Substitutions in a nanobody at a helix and strand surface of a UPF0102 protein

The chosen site on the UPF0102 protein CCAX7_44620, from Armatimonadota, posed a problem of mixed chemistry. Acidic side chains and an exposed strand edge lay beside hydrophobic residues, so a binder had to cover nonpolar surface while finding partners for the polar groups it shielded from water. All structures were predicted, and each outcome was inferred from a model's score for the interface, with nothing measured.

Target sequence: MEINRKAVGDAGEADTIAYLESHGYRMVDANVRPFHDMRRGEIDLIGWHGEYLVFIEVKTRRARSASSSLTPAEAVNAPKRRQLLALAEAYLSLHQLDDIPCRFDVVEVIRRRDGSAQITIIPNAFTGDDA

Starting nanobody (VHH): QVQLVESGGGLVQAGGSLRLSCAASGSLSGLPRMGWYRQAPGKQRELVAAIFVSGRINYADSVKGRFTLSRDNAKNTVYLQMNSLKPEDTAVYYCNVIGRNDYWGQGTQVTVSS

In silico complex, binder last:
Amino acid sequence: MEINRKAVGDAGEADTIAYLESHGYRMVDANVRPFHDMRRGEIDLIGWHGEYLVFIEVKTRRARSASSSLTPAEAVNAPKRRQLLALAEAYLSLHQLDDIPCRFDVVEVIRRRDGSAQITIIPNAFTGDDA
Amino acid sequence: QVQLVESGGGLVQAGGSLRLSCAASGSLSGLPRMGWYRQAPGKQRELVAAIFVSGRINYADSVKGRFTLSRDNAKNTVYLQMNSLKPEDTAVYYCNVIGRNDYWGQGTQVTVSS
Repeated sequence: MEINRKAVGDAGEADTIAYLESHGYRMVDANVRPFHDMRRGEIDLIGWHGEYLVFIEVKTRRARSASSSLTPAEAVNAPKRRQLLALAEAYLSLHQLDDIPCRFDVVEVIRRRDGSAQITIIPNAFTGDDA
Repeated sequence: QVQLVESGGGLVQAGGSLRLSCAASGSLSGLPRMGWYRQAPGKQRELVAAIFVSGRINYADSVKGRFTLSRDNAKNTVYLQMNSLKPEDTAVYYCNVIGRNDYWGQGTQVTVSS
């Protein structure tokens, strides 16, 4: 068994997981490196939503920005999309989860100075064809 | 179907310890997410601790440093060691397992007297 040494006790992550669960997600994994290689990246959060296994990228920003919610293109660039697709494929293979519906969501977390956060879910932010 | 067998609840004085266990049996795919929720009377059910598929553990802030979750993968069993118990920890504790579906135990009462 492997434990992700950098994610233990992250209060911001716990708030994000709680928010997702209050919106019908069943969260099953976090900070996963299917290749066991820091350079090949990690999947931030994984959960079920409806019949879909959902791979979730979390983007944290500070409230000082006047900008509105991210568009899907602003949330995940093409190199990152390709990386996430490879990570997701490896995860599915590791757990013998062939032939199930999957999708990729983005979660935007806007942090305020008082420690609170505004959380926005961008479902189905990209597909395998977008890579 | 997955069946959950919970044990270890009971009455304990403040400052004491209890150890809960939950054994999952039946058709369970992979390494499921397993953990504990609790519900005090008149309150919403809240997360206590969960161990993710990868082994990462997430704790509620109110129990960090006092409770320790562990898992025995060979037995599909999760344990919650509860130390330094407070009256505020009084609740029904529910085992939760996410595998193919979302499964809940029947609950075990933990009562912490002052």

Residues were numbered sequentially along each chain, without an antibody scheme. Initially, the nanobody's CDR1 residue R33 formed a salt bridge with target E21, hydrogen-bonded to the M27 backbone and lay against V28. In CDR2, F52 covered target I17, V28, D29 and A30, V53 paired backbones with V28, S54 hydrogen-bonded to D29, and R56 engaged E13 and N31. In CDR3, I98 rested on target R26. Each round modified the best design so far, the incumbent, and was compared with it. All substitutions were in the nanobody.

1. The first round combined V53Q and S54N in CDR2 and was expected to reduce affinity. Q53 kept the backbone bond to target V28, but its packing moved from V28 to D29 and H95. N54 exchanged serine's side-chain bond to target D29 for one to the A30 backbone, and nanobody L31 reached V28. The longer side chains may have fitted the strand less well, though their effects could not be separated. The starting design stayed.

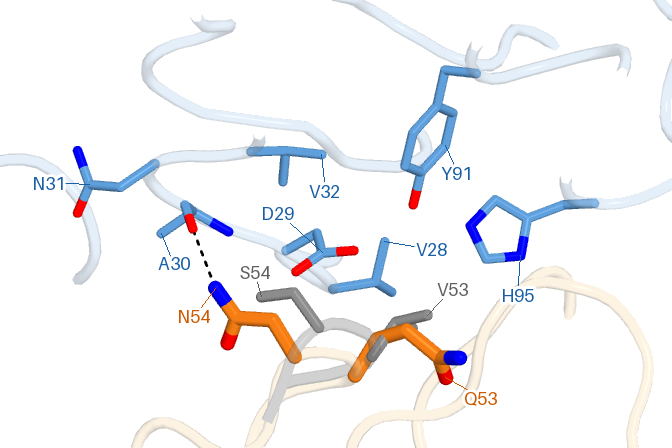
V53Q and S54N near target V28, D29, A30 and H95, with old side chains gray, new ones orange and target residues blue. Dashes in these pictures mark polar contacts in a single prediction; the text counts only contacts that most of the models share.

2. R33F in CDR1 and I98E in CDR3 made binding far less likely, by the model, and were discarded. The variant could not be placed reliably on the target. Phenylalanine could supply neither arginine's salt bridge to target E21 nor its hydrogen bond to M27, while glutamate put a charge where isoleucine had packed against target R26. Either change might have been responsible.

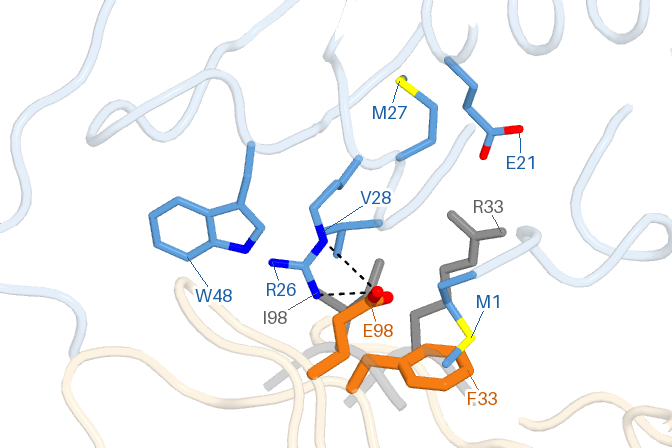
R33F and I98E with target E21, R26, M27 and V28.

3. The CDR2 pair F52H and R56Y was predicted to diminish binding sharply. No dependable pose emerged, and neither was kept. Histidine offered a smaller, more polar ring to the patch around target I17 and V28, which plausibly suited it poorly, and tyrosine removed the charge that had paired with target E13.

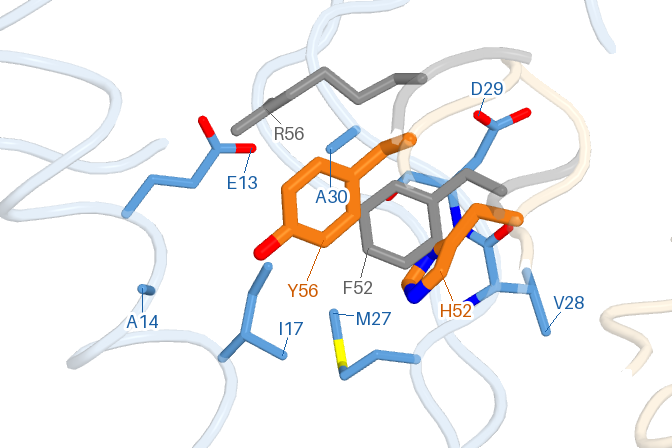
F52H and R56Y with target E13, I17, V28 and A30.

4. F52N, S54G and G55S, all in CDR2, gave a far inferior design by the score. The binding mode was uncertain, and the incumbent stood. Asparagine lacked the ring that had spanned the target's helix and strand, and glycine lacked the hydroxyl that had bonded to target D29. G55 had made no consistent contact, but replacing it may have constrained the turn.

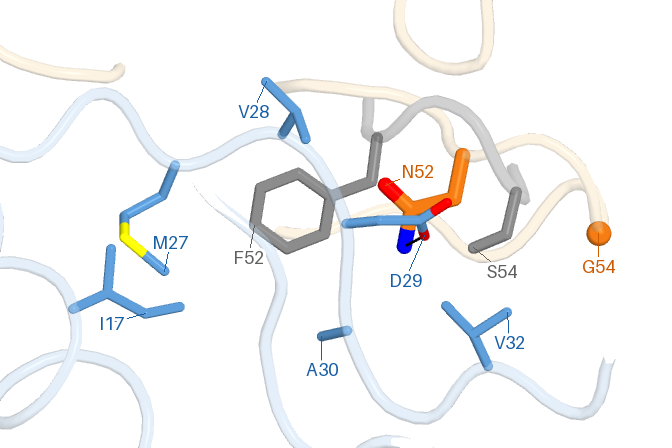
F52N and S54G with target I17, V28, D29 and A30.

5. R56S in CDR2 and I98V in CDR3 were together expected to enhance affinity, and both were carried forward. Position 56 gave up its salt bridge to target E13 and its bond to N31, leaving a serine that only grazed A30. V98 still lay against target R26. The contacts did not explain the gain, but the salt bridge appeared dispensable.

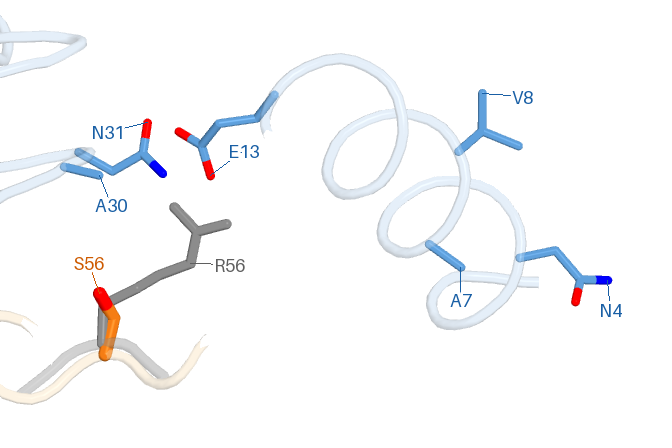
R56S with target E13, A30 and N31.

6. With L31M in CDR1 and V53N in CDR2, predicted binding fell steeply, so the incumbent was retained. Leucine had occupied a largely hydrophobic patch of target L53, Y91, H95 and L97, and methionine extended this to W48. N53 kept the backbone pairing with target V28 and replaced valine's packing with hydrogen bonds to D29 and H95. The nanobody's G99 backbone also bonded to target W48. These added contacts offered no clear reason for the loss.

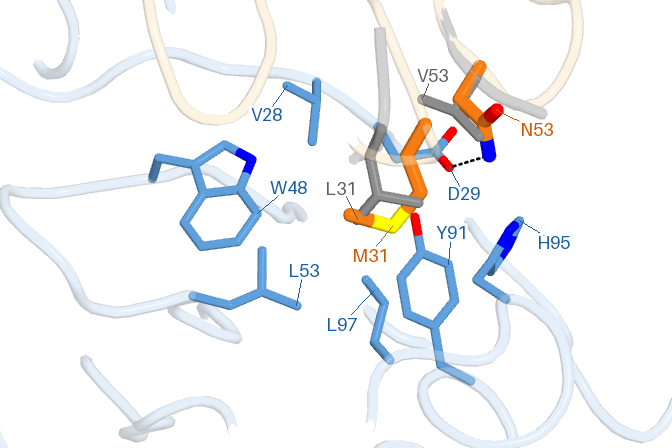
L31M and V53N with target D29, W48, L53, Y91, H95 and L97.

7. V53G in CDR2 and R100P in CDR3 were expected to reduce affinity greatly and were rejected. G53 preserved the backbone bond to target V28 but lost the packing on V28 and D29. Like arginine, P100 bonded through its backbone to target R26 and touched W48. The nanobody shifted on the target, perhaps because glycine loosened one loop or proline restricted the other.

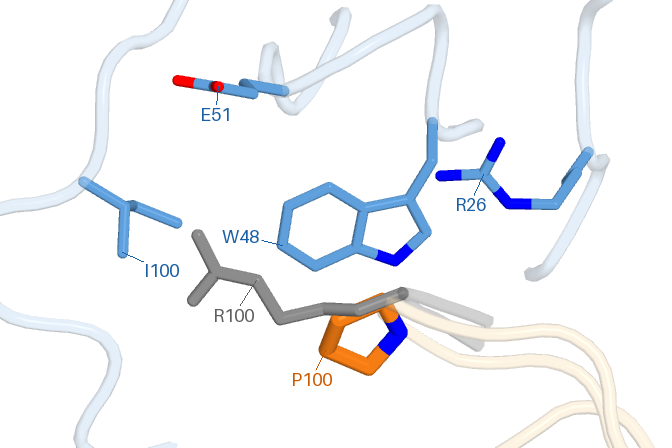
R100P with target R26, W48 and E51.

8. Combining S54T and N58S in CDR2 with V98D in CDR3 left the nanobody much less likely to bind, by the model. No credible complex was obtained, and all three were dropped. Threonine added a branch beside target D29, whereas N58 had lacked any stable contact. Aspartate replaced a nonpolar contact with target R26. As in round 2, an acid at position 98 accompanied a large loss despite the neighbouring arginine, although neither round isolated it.

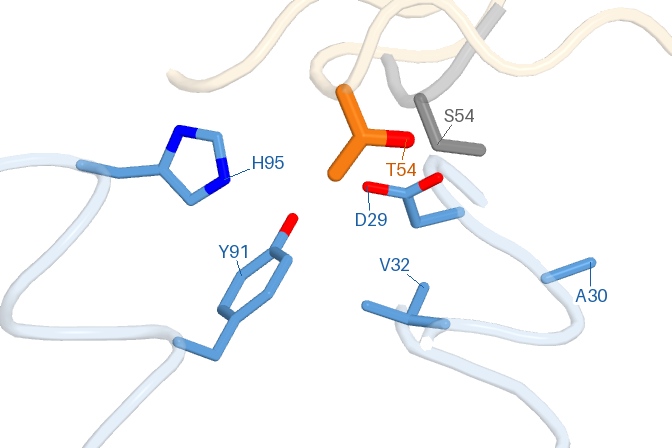
S54T with target D29, A30 and V32.

9. L31R, F52N and R100Y, one in each CDR, were predicted to diminish binding severely. The model found no convincing placement, and the incumbent remained. R31 brought a charge to the patch around target L53 and L97, a probable desolvation cost. N52 again removed the ring over the target strand, and tyrosine replaced the arginine that had lain on target W48.

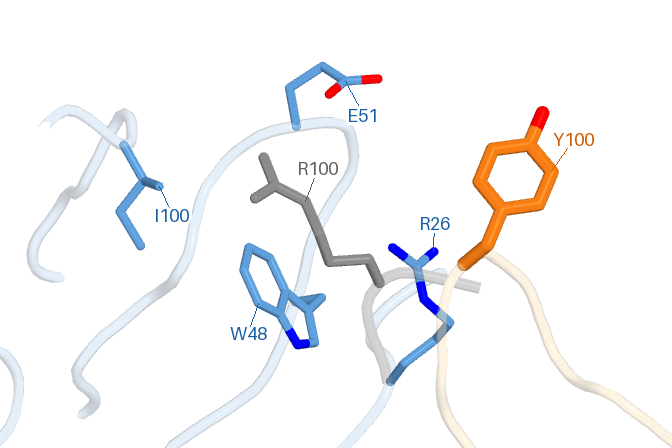
R100Y, laid onto the earlier design's pose, with target R26, W48 and E51.

10. L31M and P32Y in CDR1, with N58V in CDR2, proved superior by the score and formed the new incumbent. M31 again added target W48 to leucine's contacts, while Y32, like proline, made no lasting contact. Unlike asparagine, V58 packed against E13, A14 and I17 on the target helix. Nanobody Y37 gained a hydrogen bond to target E21, F52 reached M27, and S54 bonded to the A30 backbone. Better nonpolar coverage of the helix was a plausible cause, but no single substitution could be credited.

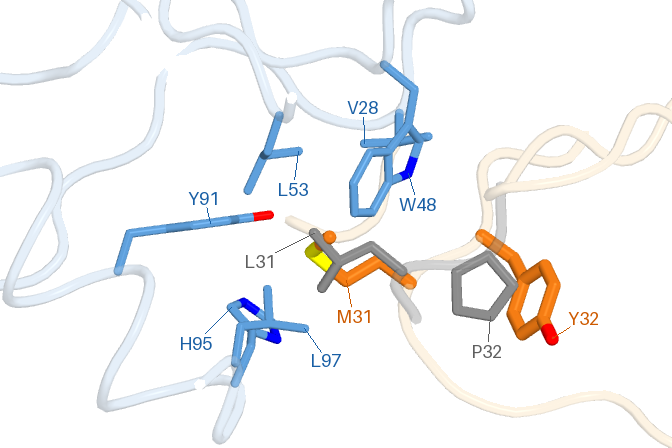
L31M and P32Y with target W48, L53, Y91, H95 and L97.

11. For F52R and I57Y in CDR2, the expected affinity was far lower, and neither was adopted. R52 formed a salt bridge with target E13 and still touched D29 and A30, but abandoned I17, M27 and V28. Position 57 had no persistent contact in either form. Nanobody S54 lost its bond to target A30, and V58 lost its packing on E13 and A14. An ion pair apparently could not replace the ring's hydrophobic contacts.

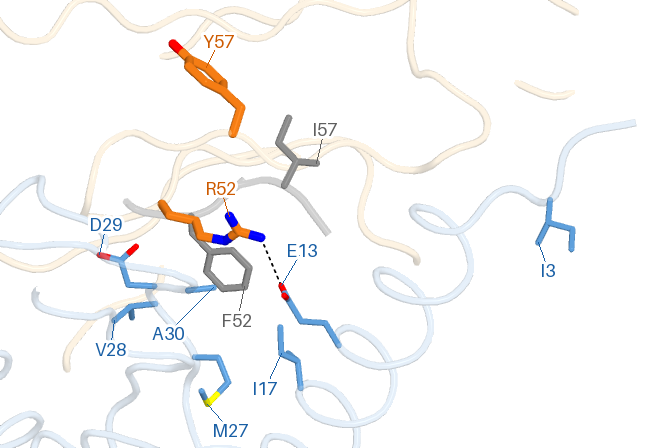
F52R and I57Y with target E13, I17, M27 and V28.

12. R33E in CDR1, with V98L and R100G in CDR3, was markedly inferior by the score. The pose was unresolved, and the incumbent held. E33 would have faced target E21 with a like charge in place of a salt bridge. G100 removed a side chain that by then lay on target W48 and paired with E51. L98, beside target R26, was the mildest change chemically, though its effect was unknown.

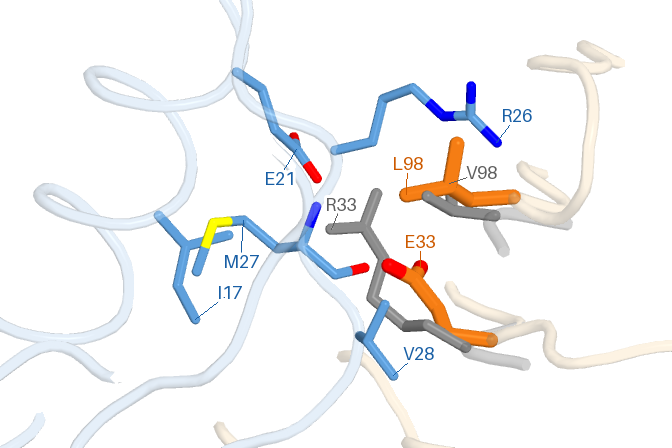
R33E and V98L with target E21, R26, M27 and V28.

13. V53N in CDR2 and G99M in CDR3 were predicted to boost binding, and both entered the incumbent. N53 retained the backbone bond to target V28 and added a hydrogen bond to D29, while M99, like glycine, only brushed R26, V28 and W48. Nanobody M31 traded target W48 for V28, V58 left I17, and K64 bonded to the target's D10 backbone. Since M31 and N53 had together fared badly in round 6, their value seemed to depend on the surrounding sequence.

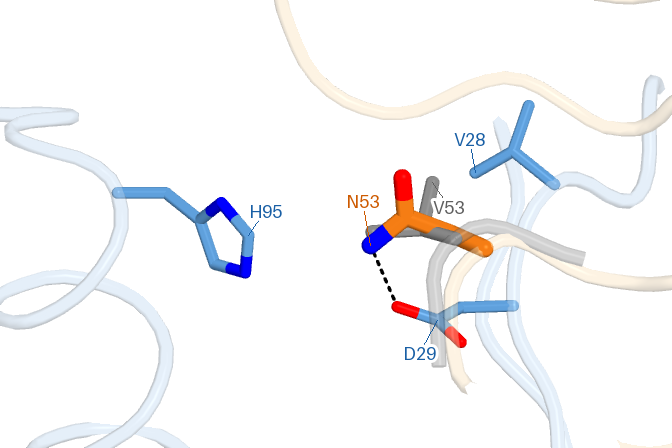
V53N with target V28, D29 and H95.

14. N53D, S56Y and Y59F in CDR2 left predicted affinity essentially unchanged and were not carried forward. D53 kept the backbone pairing with target V28 but replaced the hydrogen bond to D29 with a nearby like charge. Serine at 56 had touched target A30 and bonded to N31, whereas tyrosine packed on both and on E13, to which it also bonded. F59, like tyrosine, skimmed target A14. Nanobody V58 regained target I17, and K64 lost its bond to D10.

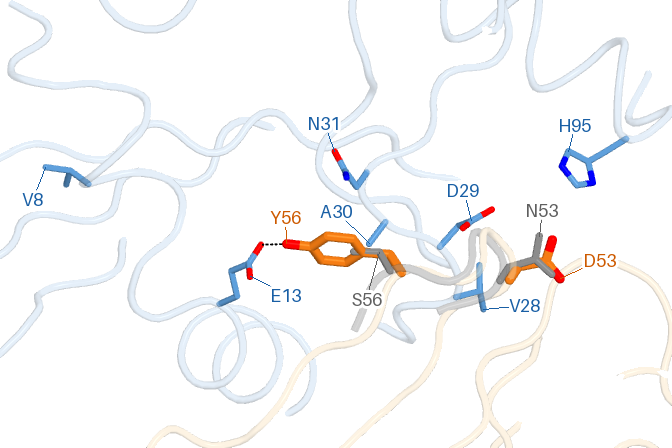
N53D and S56Y with target E13, V28, D29, A30 and N31.

15. S56Y and Y59F alone were about level with the incumbent by the score, so it stayed. Y56 again bonded to target E13 and packed on A30 and N31, F59 remained peripheral, and V58 exchanged target A14 for I17. The larger side chain at 56 thus brought no evident benefit. Comparison with round 14 also suggested that aspartate at 53 had cost little, despite its charge.

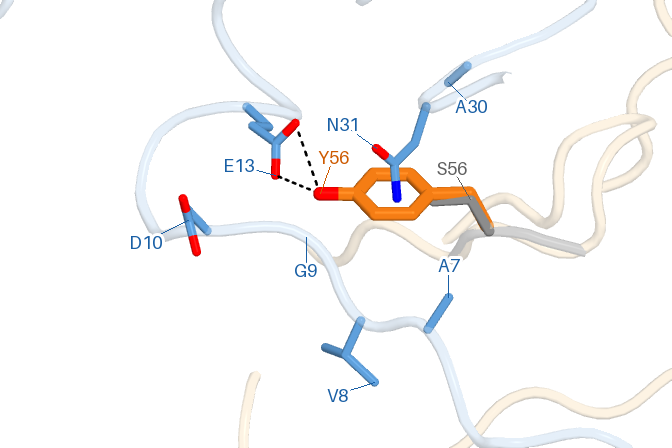
S56Y with target E13, A30 and N31.

16. V58L in CDR2 and N101Q in CDR3 made binding neither more nor less likely, by the model, and were set aside. Leucine packed on target A14 and I17, where valine had covered E13 and A14. Q101 met target R26 as lightly as asparagine had, and nanobody K64 lost its bond to target D10. The helix seemed to accept either aliphatic residue.

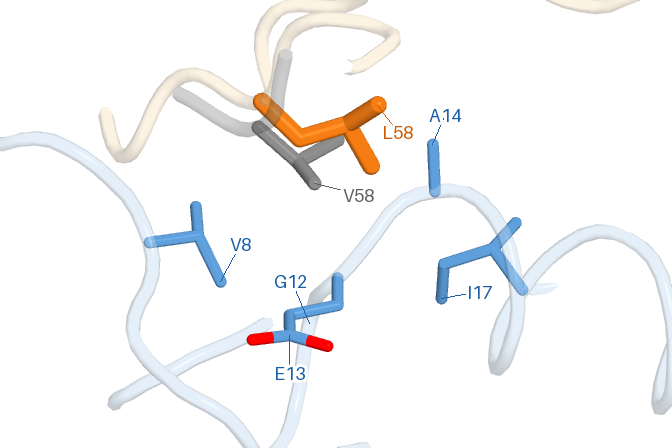
V58L with target E13, A14 and I17.

The best design overall came from round 13 and carried L31M, P32Y, V53N, R56S, N58V, I98V and G99M. It was far superior to the start by the score, and its interface was predicted with confidence.

Final nanobody: QVQLVESGGGLVQAGGSLRLSCAASGSLSGMYRMGWYRQAPGKQRELVAAIFNSGSIVYADSVKGRFTLSRDNAKNTVYLQMNSLKPEDTAVYYCNVVMRNDYWGQGTQVTVSS

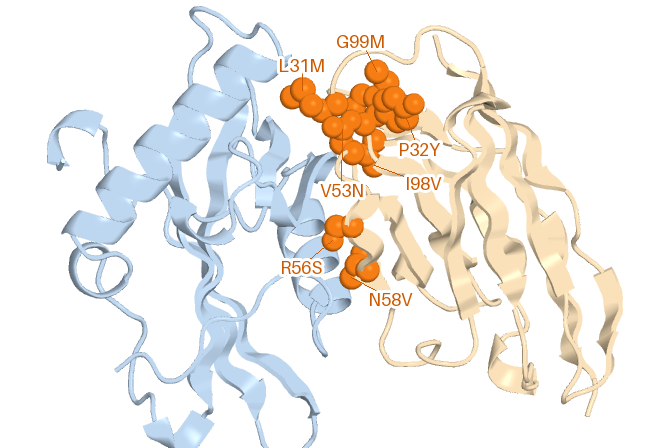
The final complex, with the target pale blue, the nanobody pale orange and side chains that differ from the start as orange spheres.

The predictions favored a binder anchored along the target strand from R26 to N31. Its core was R33, pairing with target E21 and the M27 backbone, and the hydrophobic ring of F52, spanning target I17 and M27 to A30. Position 53 supplied backbone pairing with target V28, and the small polar side chains of N53 and S54 bonded to D29. Around this core, the model favored nonpolar residues: methionine or leucine at 31 against target L53, Y91, H95 and L97, valine or leucine at 58 on the helix, and valine or isoleucine at 98 against R26. R100 lay on target W48, while framework Y37, L47, D61 and K64 extended the interface along the helix and its preceding loop. Position 56 accepted serine or tyrosine and needed no positive charge.

The predictions argued against replacing R33, F52, S54 or R100, and against arginine at 31, glycine at 53 or an acid at 98, although each was tested only alongside other substitutions. Overall, they favored preserving the strand hydrogen bonds and adjoining hydrophobic coverage over seeking a salt bridge to target E13 from CDR2.